The binder covers a surface made of helices and their adjoining loops on the carrier domain of nonribosomal peptide synthetase 5 from Aspergillus fumigatus. It is an antibody Fv, numbered sequentially along each chain. All structures and outcomes here come from computational prediction and may not reflect real binding.

Target: ERGLGAVESVRRGLSHVLRLPESQILPASSFRHLGGHSLAAVMLVSVLRRMGFGISVAEVLLLDTVENIAAAVVELS

Starting design: VH: QVQLQESGAEVMKPGASVKISCKATGYSITDHKIEWMKQRPGGGLEYIGEIDPKYDIIYYNEKFKGKATFTADTSSNTAYMQLSSLTSEDSAVYYCARLTWEDGYWGQGTTLTVSS VL: DIELTQSPATLSVTPGDSVSLSCRASQSISDRLHWYQQKSHEPPRLLIKYASTLQSGIPSRFSGSGSGTDFTLSINSVETEDFGMYFCGQLLQLPLTFGGGTKLEIK

In silico complex, binder last:
């Protein structure tokens, strides 16, 4: 859904990919600690792209937290 | 309310292909993933893979790559799984499912018998 | 792949007994374990989600516990409709995986 902020988009994307309620995904939450791996990162990148945000798999894995991932996304037009 | 209705039982010869349908009612298949499972008689559940029409993502369990192919038809609200090059090892009940963080819905199962 | 190992393979009990079913994961999955019931000729039915949360519409005699690698489904005072197969499953990582099941049967 376009129109969400980057943090909310990352949270919603992670909720979908990892099958977790959004309430369990906080800005400081760790992608890896929530159960994220390289395949989940690939899926998250695809989901974020559909929400209008670009980021690489490598960036998701490196930055790890919701807030750091959200800070690194690039708005797509 | 949410229901997944699968196509009927199939009896097939080795080497053939079969296409199992999973029709959703009570929601649009463009909103959720559909998972596919295999269960042999007396056995556990084996995940074949999933299709996510919302985000155009398909994942196949490595064990089933080349065996299973997923498609979805949004106009009929139906997901499909095709199984190719059938052998007796493909004889099983096949389920489609919608498994979210909140709930889980399963089709009634499609029995496939592959015999020579 | 995350392996789930269930034990025992079969439990034979009399209605009214209380039982515990075990599921062990090959690696930590925190609380990301779900329990399903499957009666003869039916699809699986979700009982417990996230190790301990009872699904809506499931009787309170069912409960779940555990975290990490060791999980337990408990049935307090088994009723006749409870006989059947019980599976644990993890939806954390692809491929999704399920345990081999525990058959709960009448003694």
């Amino acid at each position: 859904e376009r129109g969400l902020g980057a943090v909310e988009s990352v949270r919603r994307g992670l909720s979908h990919v990892l099958r977790l309620p959004e309430s369990q995904i906080l800005p400081a939450s760790s992608f890896r600690h929530l159960g994220g791996h390289s395949l989940a990162a690939v899926m998250l990148v695809s989901v974020l792209r559909r929400m209008g945000f670009g980021i690489s798999v490598a960036e998701v894995l490196l930055l790890d937290t919701v807030e750091n991932i959200a800070a690194a996304v690039v708005e797509l037009s | 309310q949410v229901q997944l209705q699968e196509s009927g039982a199939e009896v097939m010869k080795p080497g053939a292909s079969v296409k199992i349908s999973c029709k959703a009612t009570g929601y649009s298949i463009t909103d959720h993933k559909i998972e596919w499972m295999k269960q042999r008689p007396g056995g556990g559940l084996e995940y074949i893979g999933e299709i996510d029409p919302k985000y155009d993502i398909i994942y196949y369990n490595e064990k089933f790559k080349g065996k299973a192919t997923f498609t979805a038809d949004t106009s009929s609200n139906t997901a499909y799984m095709q199984l190719s090059s059938l052998t007796s090892e493909d004889s099983a009940v096949y389920y489609c499912a919608r498994l979210t963080w909140e709930d889980g819905y399963w089709g009634q199962g499609t029995t496939l018998t592959v015999s020579s | 792949d995350i392996e789930l190992t269930q034990s025992p393979a079969t439990l034979s009990v009399t209605p009214g007994d209380s039982v515990s079913l075990s599921c062990r994961a090959s690696q930590s999955i925190s609380d990301r374990l779900h329990w399903y019931q499957q009666k003869s000729h039916e699809p699986p039915r979700l009982l417990i989600k996230y190790a301990s949360t009872l699904q809506s519409g499931i009787p309170s005699r069912f409960s779940g516990s555990g975290s990490g690698t060791d999980f337990t489904l408990s049935i307090n005072s088994v009723e006749t409709e409870d006989f059947g197969m019980y599976f644990c499953g993890q939806l954390l990582q692809l491929p999704l995986t399920f345990g081999g099941g525990t058959k709960l049967e009448i003694k």

Each step makes replacements in the incumbent, the best design so far.

Problem: Heavy-chain Asp52 hydrogen-bonds to target His16, heavy-chain Ile57 rests on target Met43 and Ser46, and light-chain Gln93 lies against target His37. Is heavy-chain Asp52→Asn/Ile57→Ser with light-chain Gln93→Ile predicted to bind more strongly than the starting design?

Solution: No, far more weakly, and no reliable pose emerges. Losing a charge and a hydrophobic contact could both matter, but the three replacements cannot be judged separately.

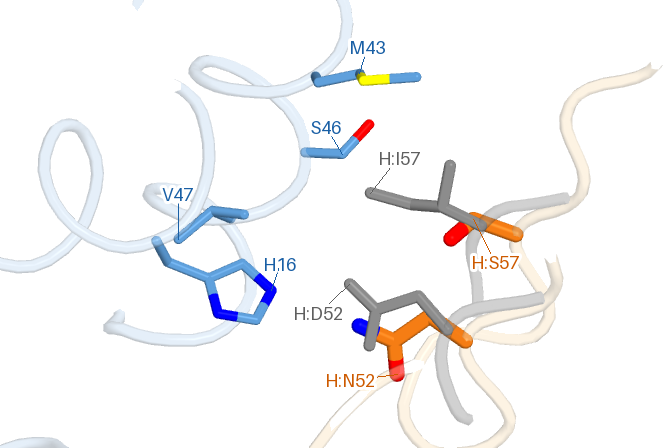
Heavy-chain Asp52→Asn/Ile57→Ser laid onto the earlier pose near target His16, Met43, Ser46 and Val47, with old side chains gray, new ones orange and target residues blue. Each close-up shows one of several predicted models, with close polar atoms joined by dashes; the discussion ignores those that don't recur across predictions.

Problem: Light-chain Arg32, in CDR-L1, hydrogen-bonds to the backbone of target Leu18 and Leu34 and leans on Leu20. Does Arg32→Asn retain less affinity than the incumbent, or more?

Solution: Less, by prediction. Asparagine makes no lasting contact, probably because it is too short. Heavy-chain Lys54 gains a salt bridge to target Glu1, while heavy-chain Lys33 leaves target His16.

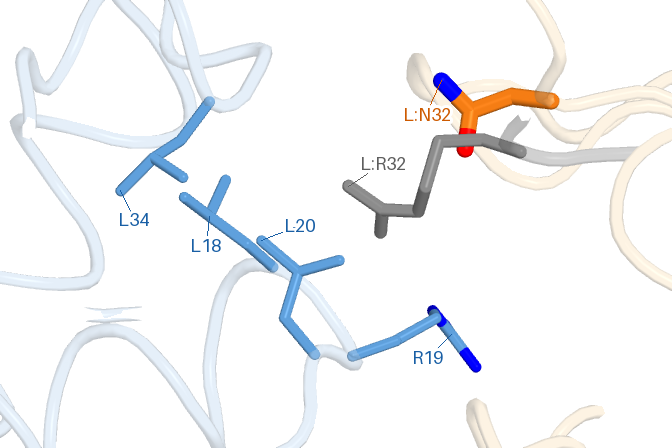
Light-chain Arg32→Asn beside target Leu18, Arg19, Leu20 and Leu34.

Problem: Heavy-chain Glu35, in CDR-H1, forms a salt bridge with target Arg19. Characterise the binding outcome of Glu35→Gln.

Solution: Predicted binding is severely impaired, and the pose becomes uncertain. Glutamine keeps the shape but lacks the charge, suggesting that target Arg19 needs an acidic partner here.

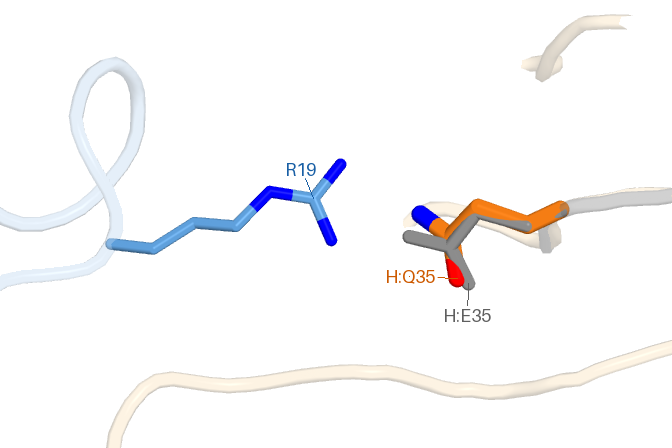
Heavy-chain Glu35→Gln laid onto the earlier pose beside target Arg19.

Problem: Heavy-chain Lys33 touches target His16 near the like-charged Arg19, heavy-chain Lys54 grazes target Arg50, and light-chain Leu96 just reaches target Arg19. Would ordering heavy-chain Lys33→Arg/Lys54→Glu with light-chain Leu96→Phe give a better binder?

Solution: Yes, a better one is predicted, and it becomes the incumbent. Heavy-chain Arg33 hydrogen-bonds to both side chain and backbone of target His16 and contacts Arg19 despite their shared charge. The backbone of heavy-chain Glu54 bonds to target Arg50, and light-chain Phe96 settles against target Arg19, though light-chain Gln93 loses target His37. Tighter enclosure of His16 and Arg19 may explain the joint gain.

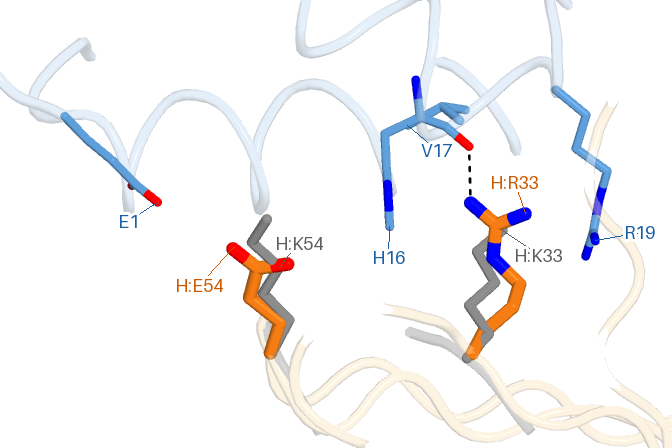
Heavy-chain Lys33→Arg/Lys54→Glu with target Glu1, His16, Val17 and Arg19.

Problem: Light-chain Leu94, in CDR-L3, sits on target Leu39 and Met43. What would you expect from Leu94→Met?

Solution: Expect stronger binding, so methionine is carried forward. It touches the same two residues, leaving the gain unexplained by contacts alone. Its flexible side chain may fit this greasy patch more closely.

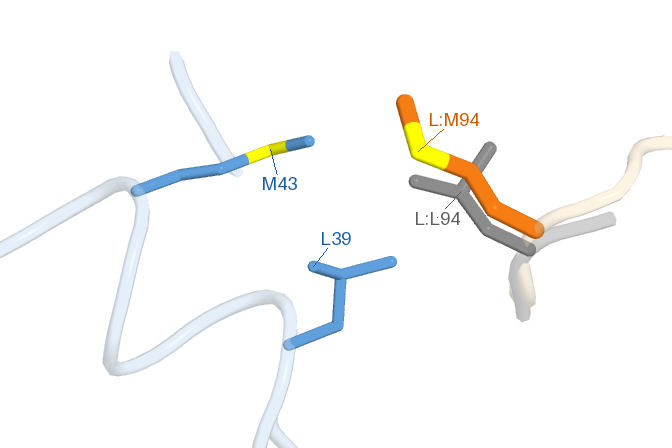
Light-chain Leu94→Met against target Leu39 and Met43.

Problem: Heavy-chain Glu35 still pairs with target Arg19. What is the expected affinity change for Glu35→Lys?

Solution: A large decrease, with no trustworthy pose. Lysine puts a positive charge beside the arginine, but since neutral glutamine also fares badly, losing the acid is probably damaging enough.

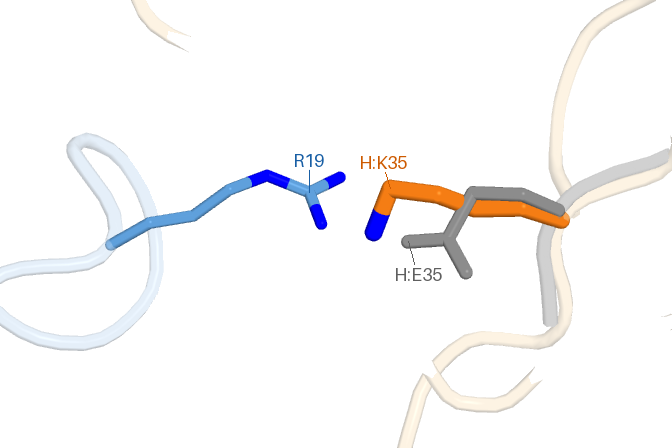
Heavy-chain Glu35→Lys laid onto the earlier pose beside target Arg19.

Problem: Light-chain Leu92 lies against target Gly35, and its backbone hydrogen-bonds to target His37. Is Leu92→Asn a stronger binder than the incumbent?

Solution: No, it is modelled as much weaker. Asparagine only skims those residues, although light-chain Gln93 regains target His37. Leucine's nonpolar bulk probably seats this loop against the exposed glycine backbone.

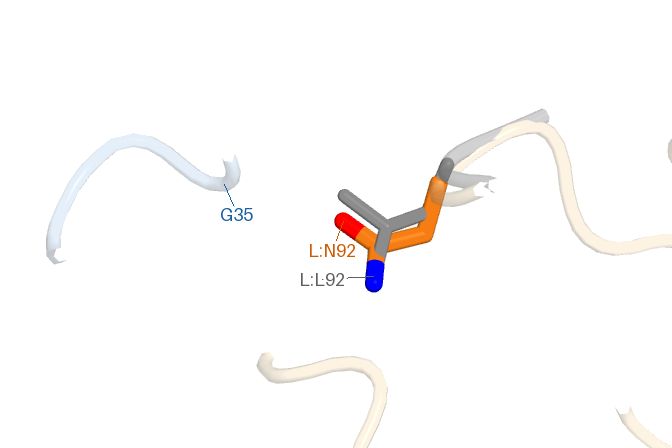
Light-chain Leu92→Asn beside target Gly35.

Problem: Light-chain Phe96 presses against target Arg19. Does Phe96→Tyr retain less affinity, or more?

Solution: It is predicted to retain less, even though tyrosine keeps the packing and adds a hydrogen bond to target Arg19. That bond may not repay the cost of fitting and desolvating a hydroxyl.

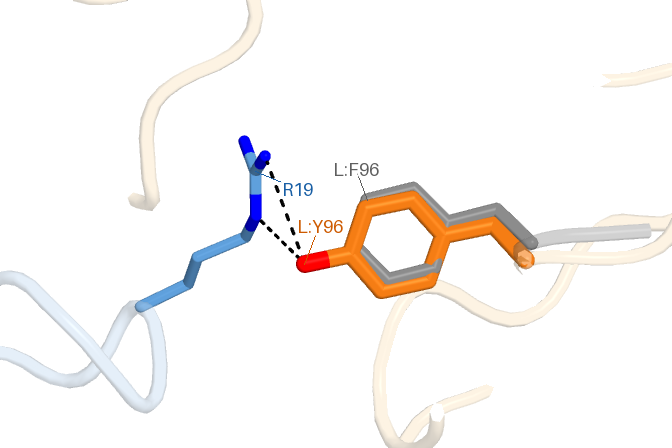
Light-chain Phe96→Tyr beside target Arg19.

Problem: Heavy-chain Pro53 brushes target Arg50, the backbone of heavy-chain Leu99 bonds to target Arg19, and light-chain Arg32 holds target Leu18, Leu20 and Leu34. Characterise the outcome of heavy-chain Pro53→Ala/Leu99→Gln with light-chain Arg32→Tyr.

Solution: Computed binding is greatly impaired, with no dependable pose. Removing light-chain Arg32 is a plausible cause, given the asparagine result, but the other replacements may contribute.

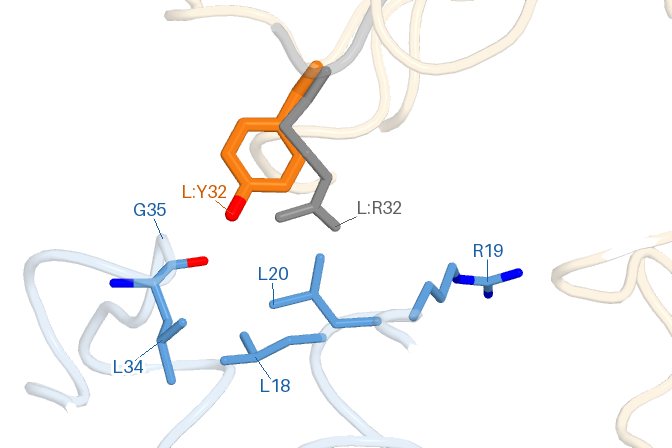
Light-chain Arg32→Tyr laid onto the earlier pose near target Leu18, Arg19, Leu20, Leu34 and Gly35.

Problem: In CDR-H2, heavy-chain Glu50 forms a salt bridge with target Arg19, heavy-chain Asp52 bonds to target His16, and heavy-chain Ile57 covers target Met43 and Ser46. Would ordering Glu50→Gln/Asp52→Ser/Ile57→Leu give a better binder?

Solution: No, a far worse one is predicted, and its placement is uncertain. Two acids disappear from a site facing arginine and histidine, a likely cost, though no single replacement can be blamed.

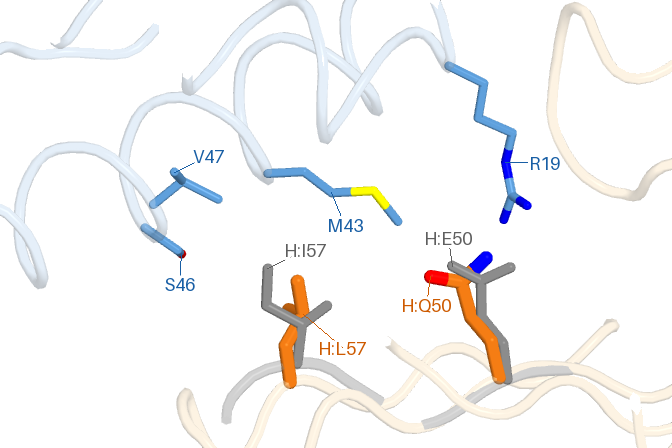
Heavy-chain Glu50→Gln/Ile57→Leu laid onto the earlier pose near target Arg19, Met43, Ser46 and Val47.

Problem: The ring of light-chain Phe96 flanks target Arg19. What would you expect from Phe96→Gln?

Solution: Expect much weaker binding. Glutamine hardly reaches the arginine. Alongside the tyrosine result, this suggests that the position prefers a broad, wholly nonpolar face.

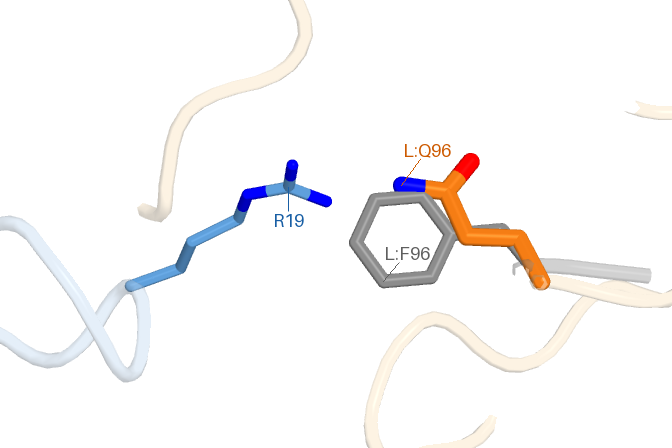
Light-chain Phe96→Gln beside target Arg19.

Problem: Heavy-chain Asp52 hydrogen-bonds to target His16. What is the expected affinity change for Asp52→His?

Solution: A steep decrease. The new histidine both bonds to and touches target His16, but heavy-chain Arg33 loses its side-chain hydrogen bond and packing there. A small acid probably lets the two binder residues share that histidine.

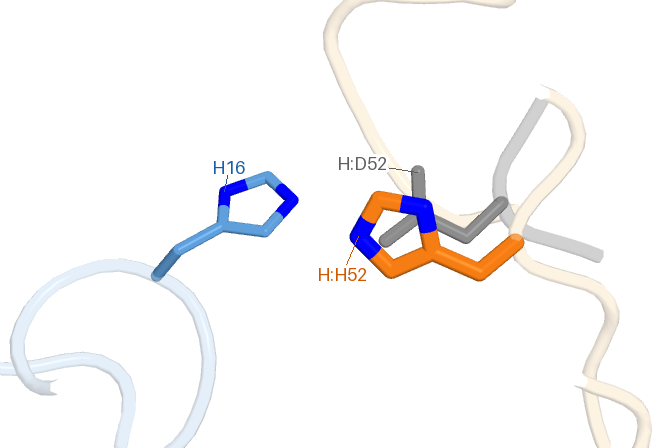
Heavy-chain Asp52→His beside target His16.

Problem: Light-chain Arg32 bridges the backbone of target Leu18 and Leu34 while touching Leu20. Is Arg32→Lys a stronger binder?

Solution: No, the prediction is far weaker. Lysine keeps the Leu20 contact but loses the backbone bonds. Charge alone seems insufficient, and arginine's long reach and forked set of hydrogen-bond donors probably matter.

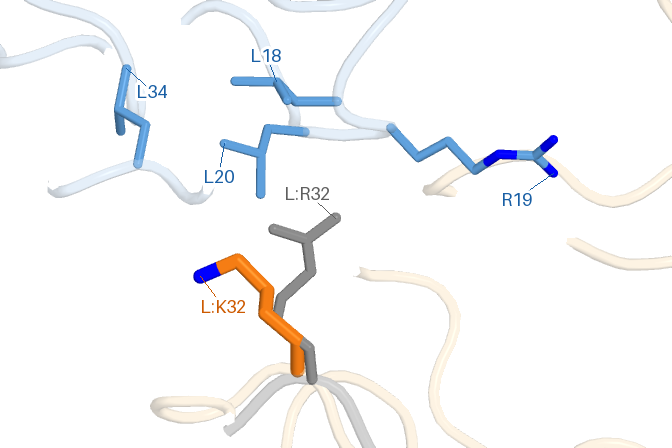
Light-chain Arg32→Lys beside target Leu18, Arg19, Leu20 and Leu34.

Problem: Heavy-chain Ile57 nestles against helical target residues Met43 and Ser46. Does Ile57→Tyr retain less affinity, or more?

Solution: Much less, as modelled. Tyrosine keeps only Met43, and heavy-chain Arg33 loses its packing and side-chain bond to target His16. The large ring may shift the binder out of register.

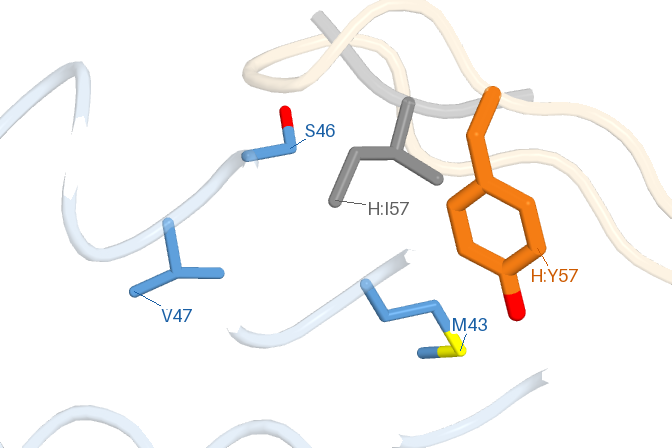
Heavy-chain Ile57→Tyr near target Met43, Ser46 and Val47.

Problem: Light-chain Tyr50, in CDR-L2, hydrogen-bonds to the backbone of target Arg19. Characterise the binding outcome of Tyr50→Phe.

Solution: Predicted binding improves, making this the incumbent. Phenylalanine gives up the hydrogen bond and lies against target Leu20. Nonpolar contact with that leucine appears to be worth more than the hydroxyl's bond.

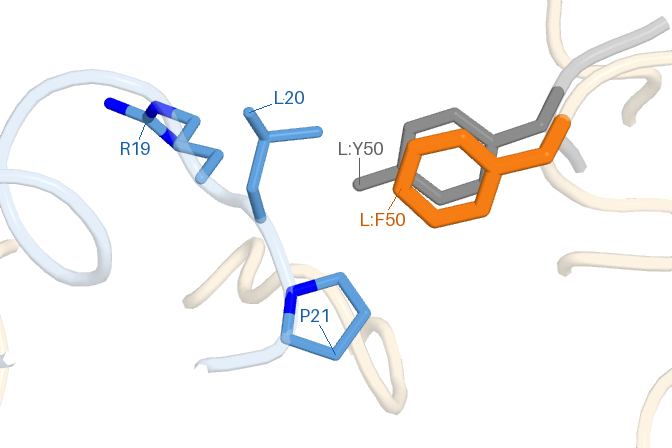
Light-chain Tyr50→Phe near target Arg19, Leu20 and Pro21.

Problem: Heavy-chain Pro53 grazes target Arg50, the backbone of heavy-chain Glu54 bonds to that arginine, and heavy-chain Tyr59 rests on target Leu39. Would ordering Pro53→Ile/Glu54→Lys/Tyr59→Ile give a better binder?

Solution: Yes, by prediction, and all three are kept. Heavy-chain Ile53 makes no persistent contact, Lys54 preserves the backbone bond, and Ile59 still covers target Leu39. Light-chain Leu92 picks up a backbone bond to target His37, while heavy-chain Asp56 loses its salt bridge to target Arg50. These contacts do not clearly explain the gain or show which replacement supplies it.

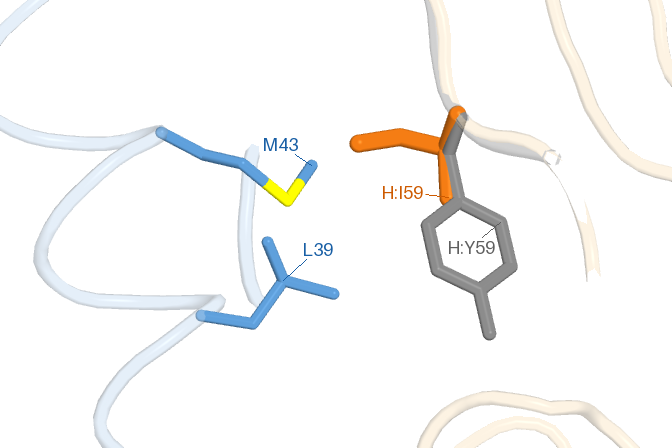
Heavy-chain Tyr59→Ile beside target Leu39 and Met43.

The best design overall carries heavy-chain Lys33→Arg/Pro53→Ile/Tyr59→Ile and light-chain Tyr50→Phe/Leu94→Met/Leu96→Phe, with heavy-chain position 54 back at lysine. It is predicted to bind far better than the start, through a confidently modelled interface.

Final design: VH: QVQLQESGAEVMKPGASVKISCKATGYSITDHRIEWMKQRPGGGLEYIGEIDIKYDIIIYNEKFKGKATFTADTSSNTAYMQLSSLTSEDSAVYYCARLTWEDGYWGQGTTLTVSS VL: DIELTQSPATLSVTPGDSVSLSCRASQSISDRLHWYQQKSHEPPRLLIKFASTLQSGIPSRFSGSGSGTDFTLSINSVETEDFGMYFCGQLLQMPFTFGGGTKLEIK

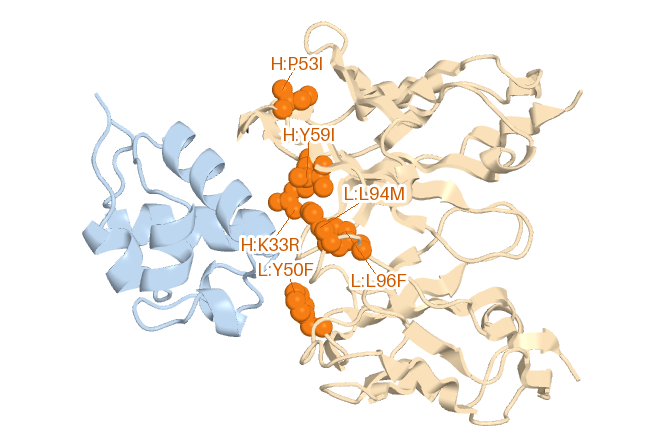
The whole final complex, with the target pale blue, the binder pale orange and side chains that differ from the start as orange spheres.

The predictions favor a binder that surrounds target Arg19 with acids at heavy-chain 35 and 50 and phenylalanine at light-chain 96, although the acid at 50 is never tested alone. For target His16, they favor the small heavy-chain Asp52 working beside Arg33. The backbone of target Leu18 and Leu34 calls for arginine at light-chain 32.

Around this core, nonpolar side chains are preferred: light-chain Phe50 on target Leu20, light-chain Leu92 on target Gly35, light-chain Met94 on target Leu39 and Met43, and heavy-chain Ile57 on target Met43 and Ser46. The predictions argue against removing the charge at heavy-chain 35, placing rings at heavy-chain 52 or 57, shortening light-chain 32, or putting polar groups at light-chain 50, 92 or 96, even where they offer a hydrogen bond.